Side-chain replacements in a minibinder against a phage antirepressor KilAC domain

The site on the phage antirepressor KilAC domain-containing protein from Stappia indica poses a mixed chemical problem. It is largely helical, and exposed leucines and prolines lie among arginines, so a binder must cover nonpolar surface while accommodating long, positively charged side chains. All structures here are predictions, and each effect on binding is computed from them rather than measured.

Target sequence: MNPREAAEQMPRLGKREAAMLRRLRKQGVAFKQPRGWRFRGDREGTPFKVADELVGRGLAFEEGGAPARLKLTPRGVLLSARLCGETKERPDA

Starting binder, 94 residues: SDEFEEFLRELAEFFEVNYELLKEEIKKRGISKSMSPEELRRLGKEVAEEVFRRAKERAGELELLIKELESDPEVAKAMMQIIEEMFLELVKQQ

This is the structural model for those sequences.
Amino acid sequence: MNPREAAEQMPRLGKREAAMLRRLRKQGVAFKQPRGWRFRGDREGTPFKVADELVGRGLAFEEGGAPARLKLTPRGVLLSARLCGETKERPDA
Amino acid sequence: SDEFEEFLRELAEFFEVNYELLKEEIKKRGISKSMSPEELRRLGKEVAEEVFRRAKERAGELELLIKELESDPEVAKAMMQIIEEMFLELVKQQ
Repeated sequence: MNPREAAEQMPRLGKREAAMLRRLRKQGVAFKQPRGWRFRGDREGTPFKVADELVGRGLAFEEGGAPARLKLTPRGVLLSARLCGETKERPDA
Repeated sequence: SDEFEEFLRELAEFFEVNYELLKEEIKKRGISKSMSPEELRRLGKEVAEEVFRRAKERAGELELLIKELESDPEVAKAMMQIIEEMFLELVKQQ
């Protein structure tokens, strides 16, 4: 598969997957727990199914450890660049 | 669906430009998979830097992507890493 074809297939993330991608960009890492992946400050973890979608698309990867860690791949960083795009500047009317 | 969709279109186009420029550089420099893995990794970094520079020059209409590449070092670093990976895959296929 050439890079153009791969790029064309990445954009259709579900709502939860996009939110998790944004969270990973902001915090850098999530930690594996029995029921999902947990970010700092969250009361509940994010379900494994959401993370598995990101991993399956090559946007995130699991790194070993105690606990295991979830981080963005380079593709994950690129796609998240606009997903984290709440800017402090307002567009002109 | 608007700025985000446009960013994705720009990203796809930028990947295509880089892919074509990589093919040109590989041919021009006579790079082949018979070279050692260490030499290929070194050449990949050199070629990726050149290709990225040329692609940015050609990408004048890709305003959203270029803005991110120039304002966020982590995005530029990620792009460079992807271009290096594309280089290695192209060499492997030839």

Residues belong to the binder unless marked as the target's. In the starting model, binder helix 1 runs past target P3, L78, L79 and R82, helix 3 meets target A81 and R82, and helix 4 lies against target P74 to L78. Each trial is compared with the parent sequence, the best design up to that point.

Trial 1. F4L is predicted to be neutral. The phenylalanine in helix 1 rests against target L79, R82 and L83, whereas leucine reaches only the arginine. A smaller hydrophobic side chain appears tolerable in this parent, which is retained.

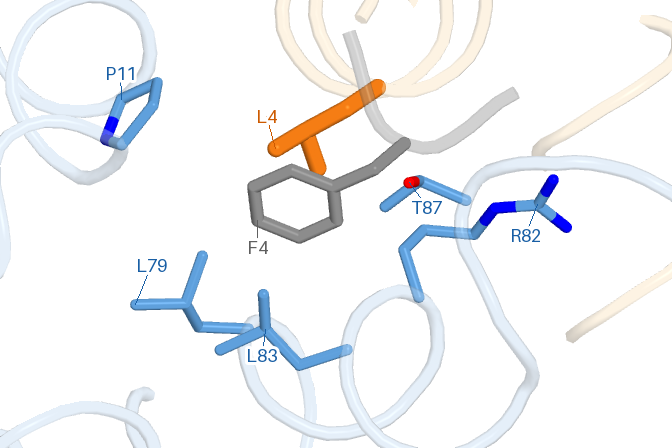
F4L near target L79, R82 and L83, with the old side chain gray, the new one orange and target residues blue. These views use one predicted model apiece and draw its polar contacts as dashes; some don't hold up in repeat predictions, and the text doesn't count them.

Trial 2. With E3T, the modelled interface is essentially unchanged. Threonine gives up the glutamate's salt bridge to target R82 and only grazes that residue. This ion pair near the start of helix 1 seems to contribute little, and E3 stays.

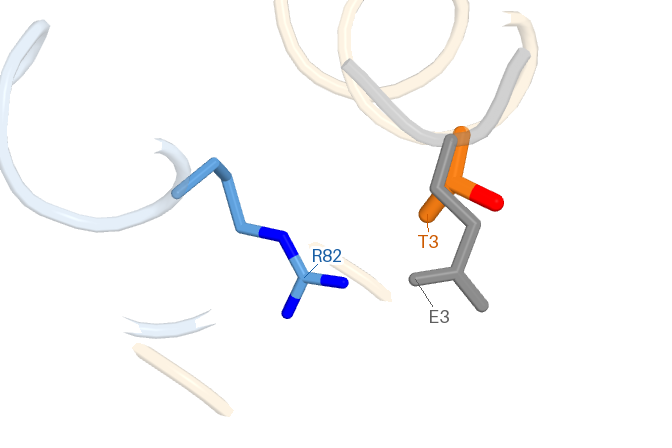
E3T beside target R82.

Trial 3. L11F is predicted to weaken binding. The leucine in helix 1 makes marginal contact with target L78, and with phenylalanine the complex can no longer be placed reliably. The rigid ring may not fit the available space, but no contacts can be read to confirm this.

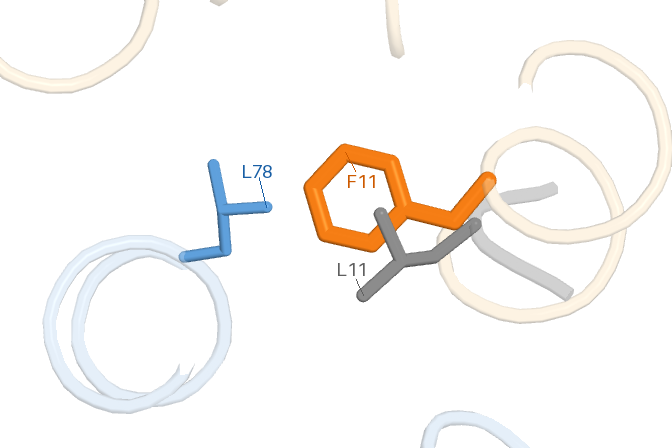
L11F beside target L78.

Trial 4. M86R makes no appreciable difference to the score and is set aside. The methionine in helix 4 lies against target P3, while arginine finds no lasting partner. Y19 also leaves that proline, and V75 gains contact with target L78, so the changes may offset one another.

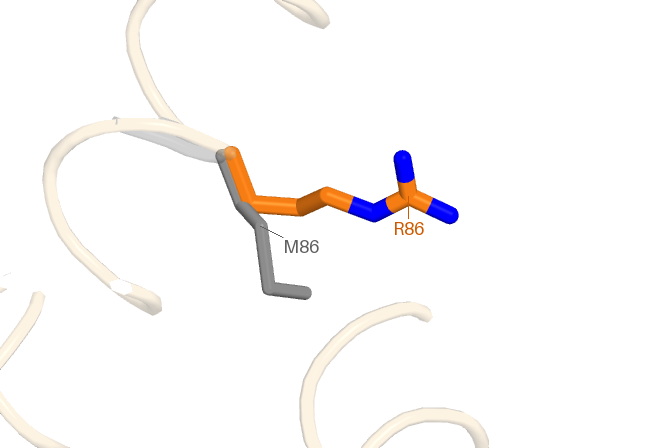
M86R, with the old binder laid onto the new pose and no target residue close enough to draw.

Trial 5. E68Y is predicted to be neutral. The glutamate in helix 3 contacts target A81 and R82 and forms a salt bridge with the latter, whereas tyrosine contacts the arginine alone. Ring packing plausibly compensates for the lost ion pair, and the parent is unchanged.

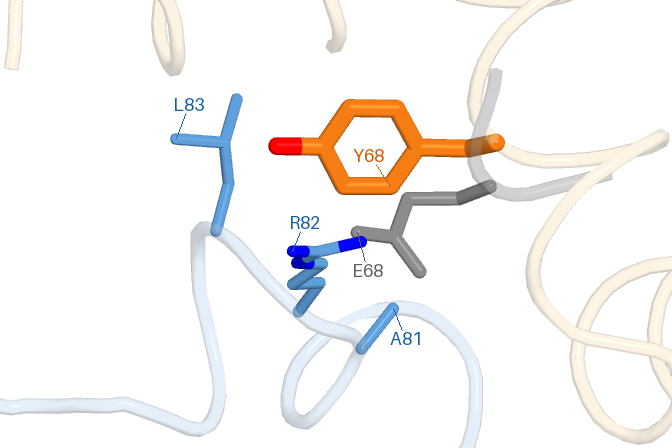
E68Y near target A81, R82 and L83.

Trial 6. L64S improves the modelled interface. The leucine in helix 3 only brushes target R82, and serine has no persistent target contact. Elsewhere, L11 settles against target L78, while A78 loses that contact and E3 loses its salt bridge to target R82. Removing bulk may let the helices seat differently, although the contacts do not clearly explain the gain. L64S enters the parent sequence.

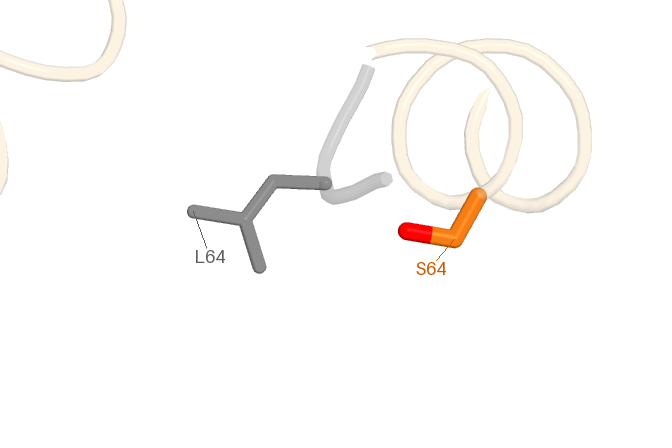
L64S, with the old binder laid onto the new pose and no target residue near enough to show.

Trial 7. A78M is strongly deleterious in the prediction. The alanine in helix 4 sits against target P74 and V77, and the methionine variant yields no trustworthy binding arrangement. The helices probably approach too closely here to admit a long side chain.

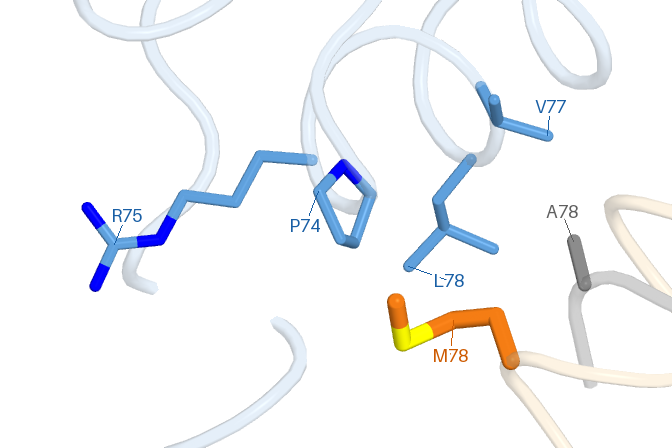
A78M among target P74, R75, V77 and L78.

Trial 8. E68F is predicted to strengthen binding greatly. In the current parent the glutamate has no stable target contact, whereas phenylalanine lies against target A81 and R82, presumably covering the alanine methyl group and the nonpolar stem of the arginine. F4 gains contact with target R82 and a backbone hydrogen bond to target E86, and E5 forms a salt bridge with target R12. F15 and M79 lose contact with target L78, and E74 loses its packing against target R25. Because tyrosine was tested before L64S, the contrast with trial 5 cannot be assigned to its hydroxyl alone. The parent becomes L64S+E68F.

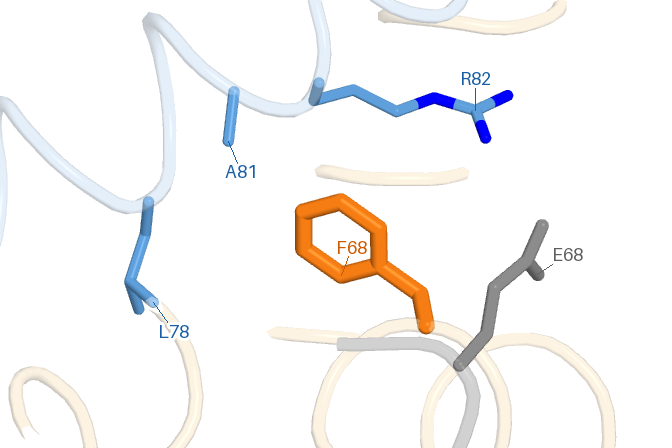
E68F near target L78, A81 and R82.

Trial 9. With A78D, the modelled interface deteriorates severely. Alanine now touches target P74, V77 and L78, but the aspartate variant has no dependable placement. Burying a carboxylate among these nonpolar groups is likely costly, and the methionine result suggests that size matters as well.

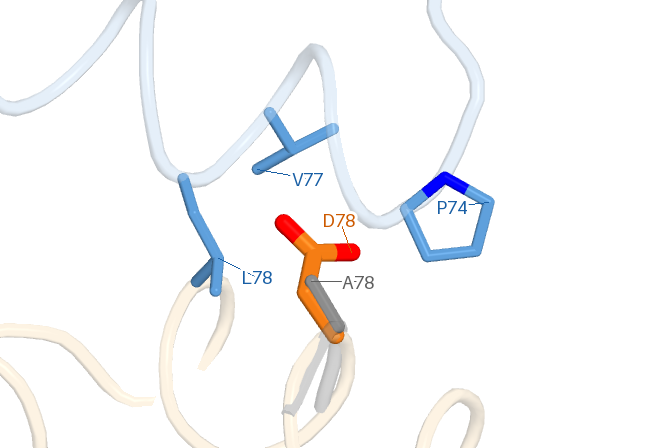
A78D near target P74, V77 and L78, with the variant laid onto the earlier design's pose.

Trial 10. F7N is far inferior by the score. The phenylalanine in helix 1 lies along target R82, and asparagine keeps some contact while adding a hydrogen bond. E10 also pairs with that arginine, and F15 regains target L78. However, F4 loses both its contact with target R82 and its backbone hydrogen bond to target E86. The new polar interactions apparently cannot replace the ring.

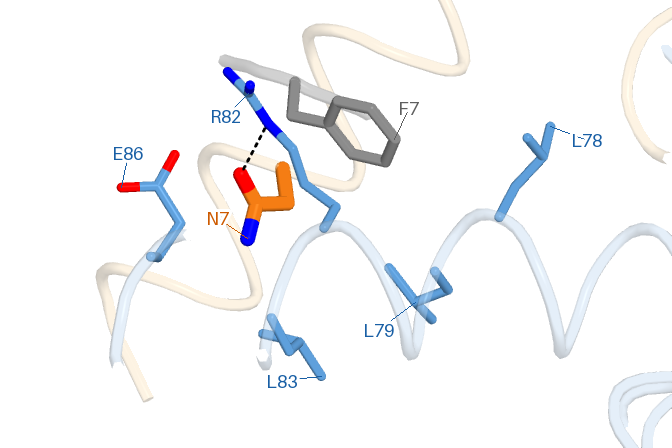
F7N near target L78, L79, R82, L83 and E86.

Trial 11. E74Q leaves predicted binding about the same. At the start of helix 4, a salt bridge to target R25 becomes a hydrogen bond. A neutral polar partner seems sufficient for this arginine, and E74 is retained.

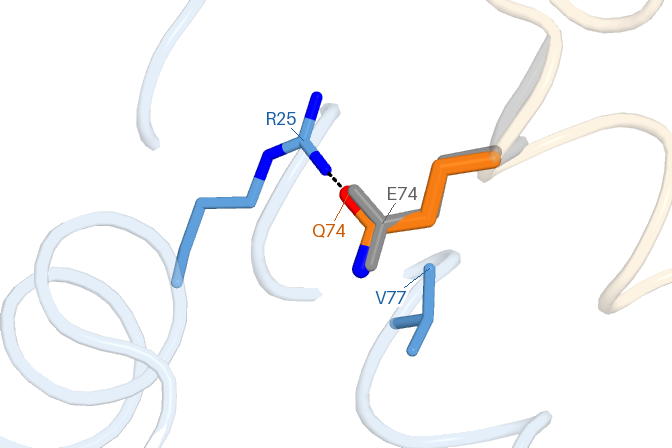
E74Q beside target R25 and V77.

Trial 12. F7S is predicted to weaken binding sharply. Serine trades the ring's packing on target R82 for a hydrogen bond. As with asparagine, F15 regains target L78 while the F4 backbone loses target E86. Both results suggest that the broad face of F7 covers the arginine and helps position the start of helix 1.

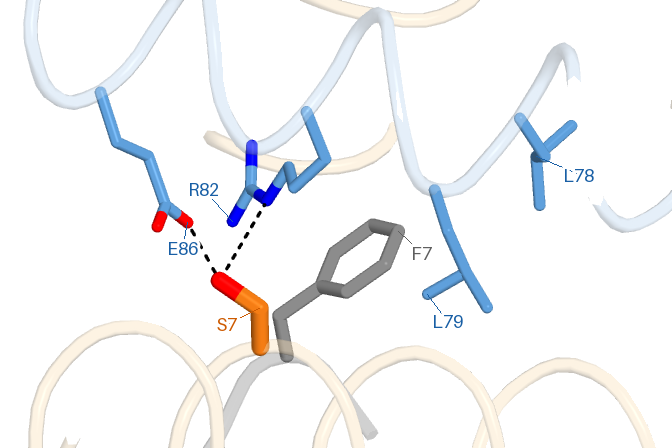
F7S near target L78, L79, R82 and E86.

Trial 13. L8Q is predicted to be beneficial. The leucine in helix 1 presses against target L79, whereas glutamine scarcely reaches it, and F15 recovers its contact with target L78. A flexible polar side chain may let the helix settle more favorably. The parent becomes L8Q+L64S+E68F.

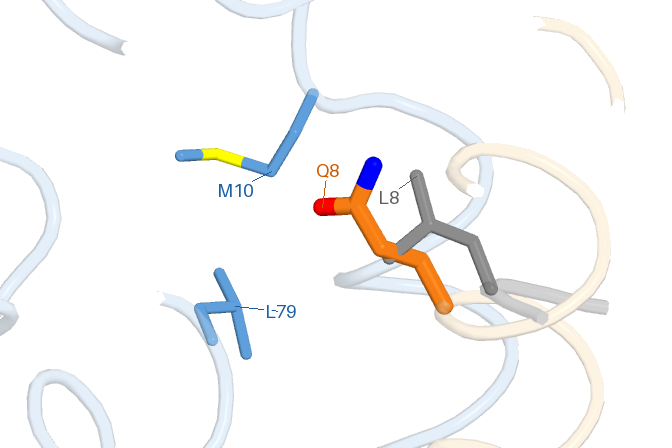
L8Q beside target M10 and L79.

Trial 14. On introducing Q8Y, the modelled interface deteriorates. Unlike the lightly engaged glutamine, tyrosine contacts target A7, M10, P11 and L79 and forms a hydrogen bond to the backbone of target M10. Farther along the helix, F15 loses target L78 and Y19 loses target P3. The local gains seem to come at the expense of the helix's overall fit.

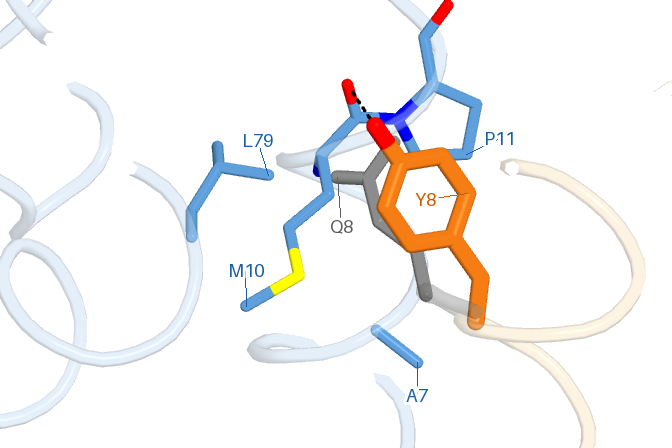
Q8Y among target A7, M10, P11 and L79.

Trial 15. Q8F is predicted to be highly deleterious. The ring lies against target M10 and L79, F15 moves from target L78 to target A7, and M86 gains target P3. The F4 backbone hydrogen bond to target E86 disappears. Together with tyrosine, this suggests that an aromatic ring here displaces helix 1, so Q8 stays.

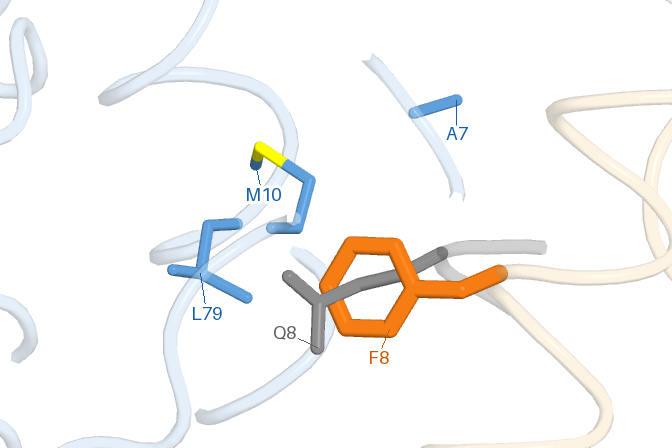
Q8F near target A7, M10 and L79.

Trial 16. L11A is inferior by the score. In this parent the leucine rests on target L78, which alanine is too short to contact consistently. Since phenylalanine also scored worse in trial 3, the position appears to suit a medium-sized aliphatic side chain.

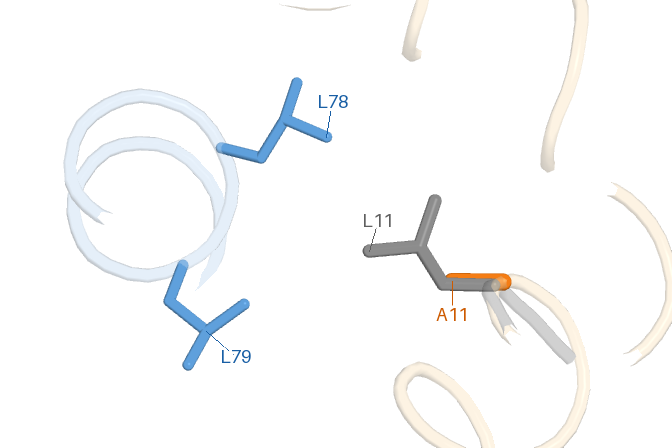
L11A beside target L78 and L79.

Trial 17. F4W is predicted to weaken binding substantially. Tryptophan keeps the side-chain contacts with target L79, R82 and L83, but the backbone hydrogen bond to target E86 is lost. S1 also loses its hydrogen bond to that glutamate, and F15 loses target L78. The larger ring probably shifts helix 1, whereas the smaller leucine was tolerated in the starting design.

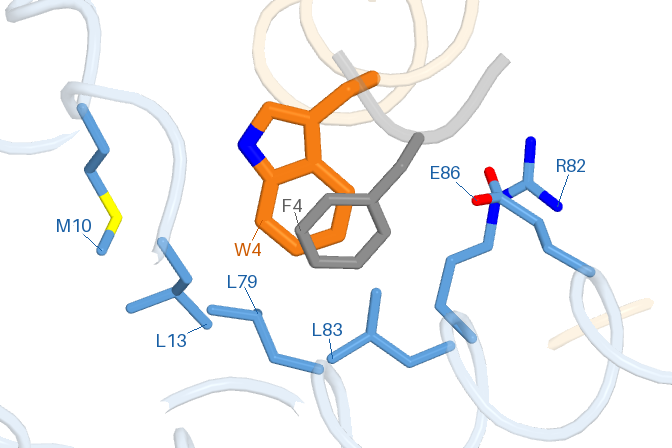
F4W among target M10, L13, L79, R82, L83 and E86.

The best design is L8Q+L64S+E68F, which scores far above the starting binder and has a confidently predicted interface.

Final sequence: SDEFEEFQRELAEFFEVNYELLKEEIKKRGISKSMSPEELRRLGKEVAEEVFRRAKERAGELESLIKFLESDPEVAKAMMQIIEEMFLELVKQQ

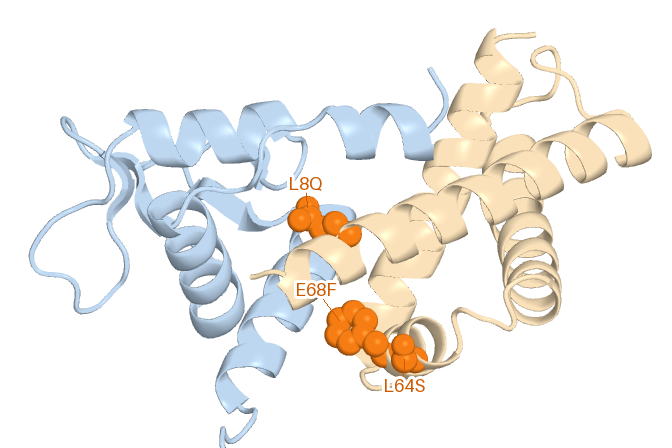
The final complex, with the target pale blue, the binder pale orange and side chains that differ from the start as orange spheres.

The predictions favor nonpolar coverage of the target helix bearing L78 and R82. Phenylalanines at binder positions 7 and 68 lie against target R82, while F4 spans target L79, R82 and L83. Target L78 is surrounded by L11, F15, L69, V75, A78 and I82, with leucine preferred at position 11 and alanine at position 78 among the residues tried. Polar contacts border this core: S1 and the F4 backbone bond to target E86, and D72 and E74 pair with target R25, although position 74 need not be charged.

The models also favor glutamine at position 8 and serine at position 64, where neither makes substantial target contact. They disfavor rings at positions 8 and 11, truncation at position 11, tryptophan at position 4, bulk or negative charge at position 78, and small polar residues at position 7. Added local contacts are not expected to help when they disturb the seating of the rest of the helix.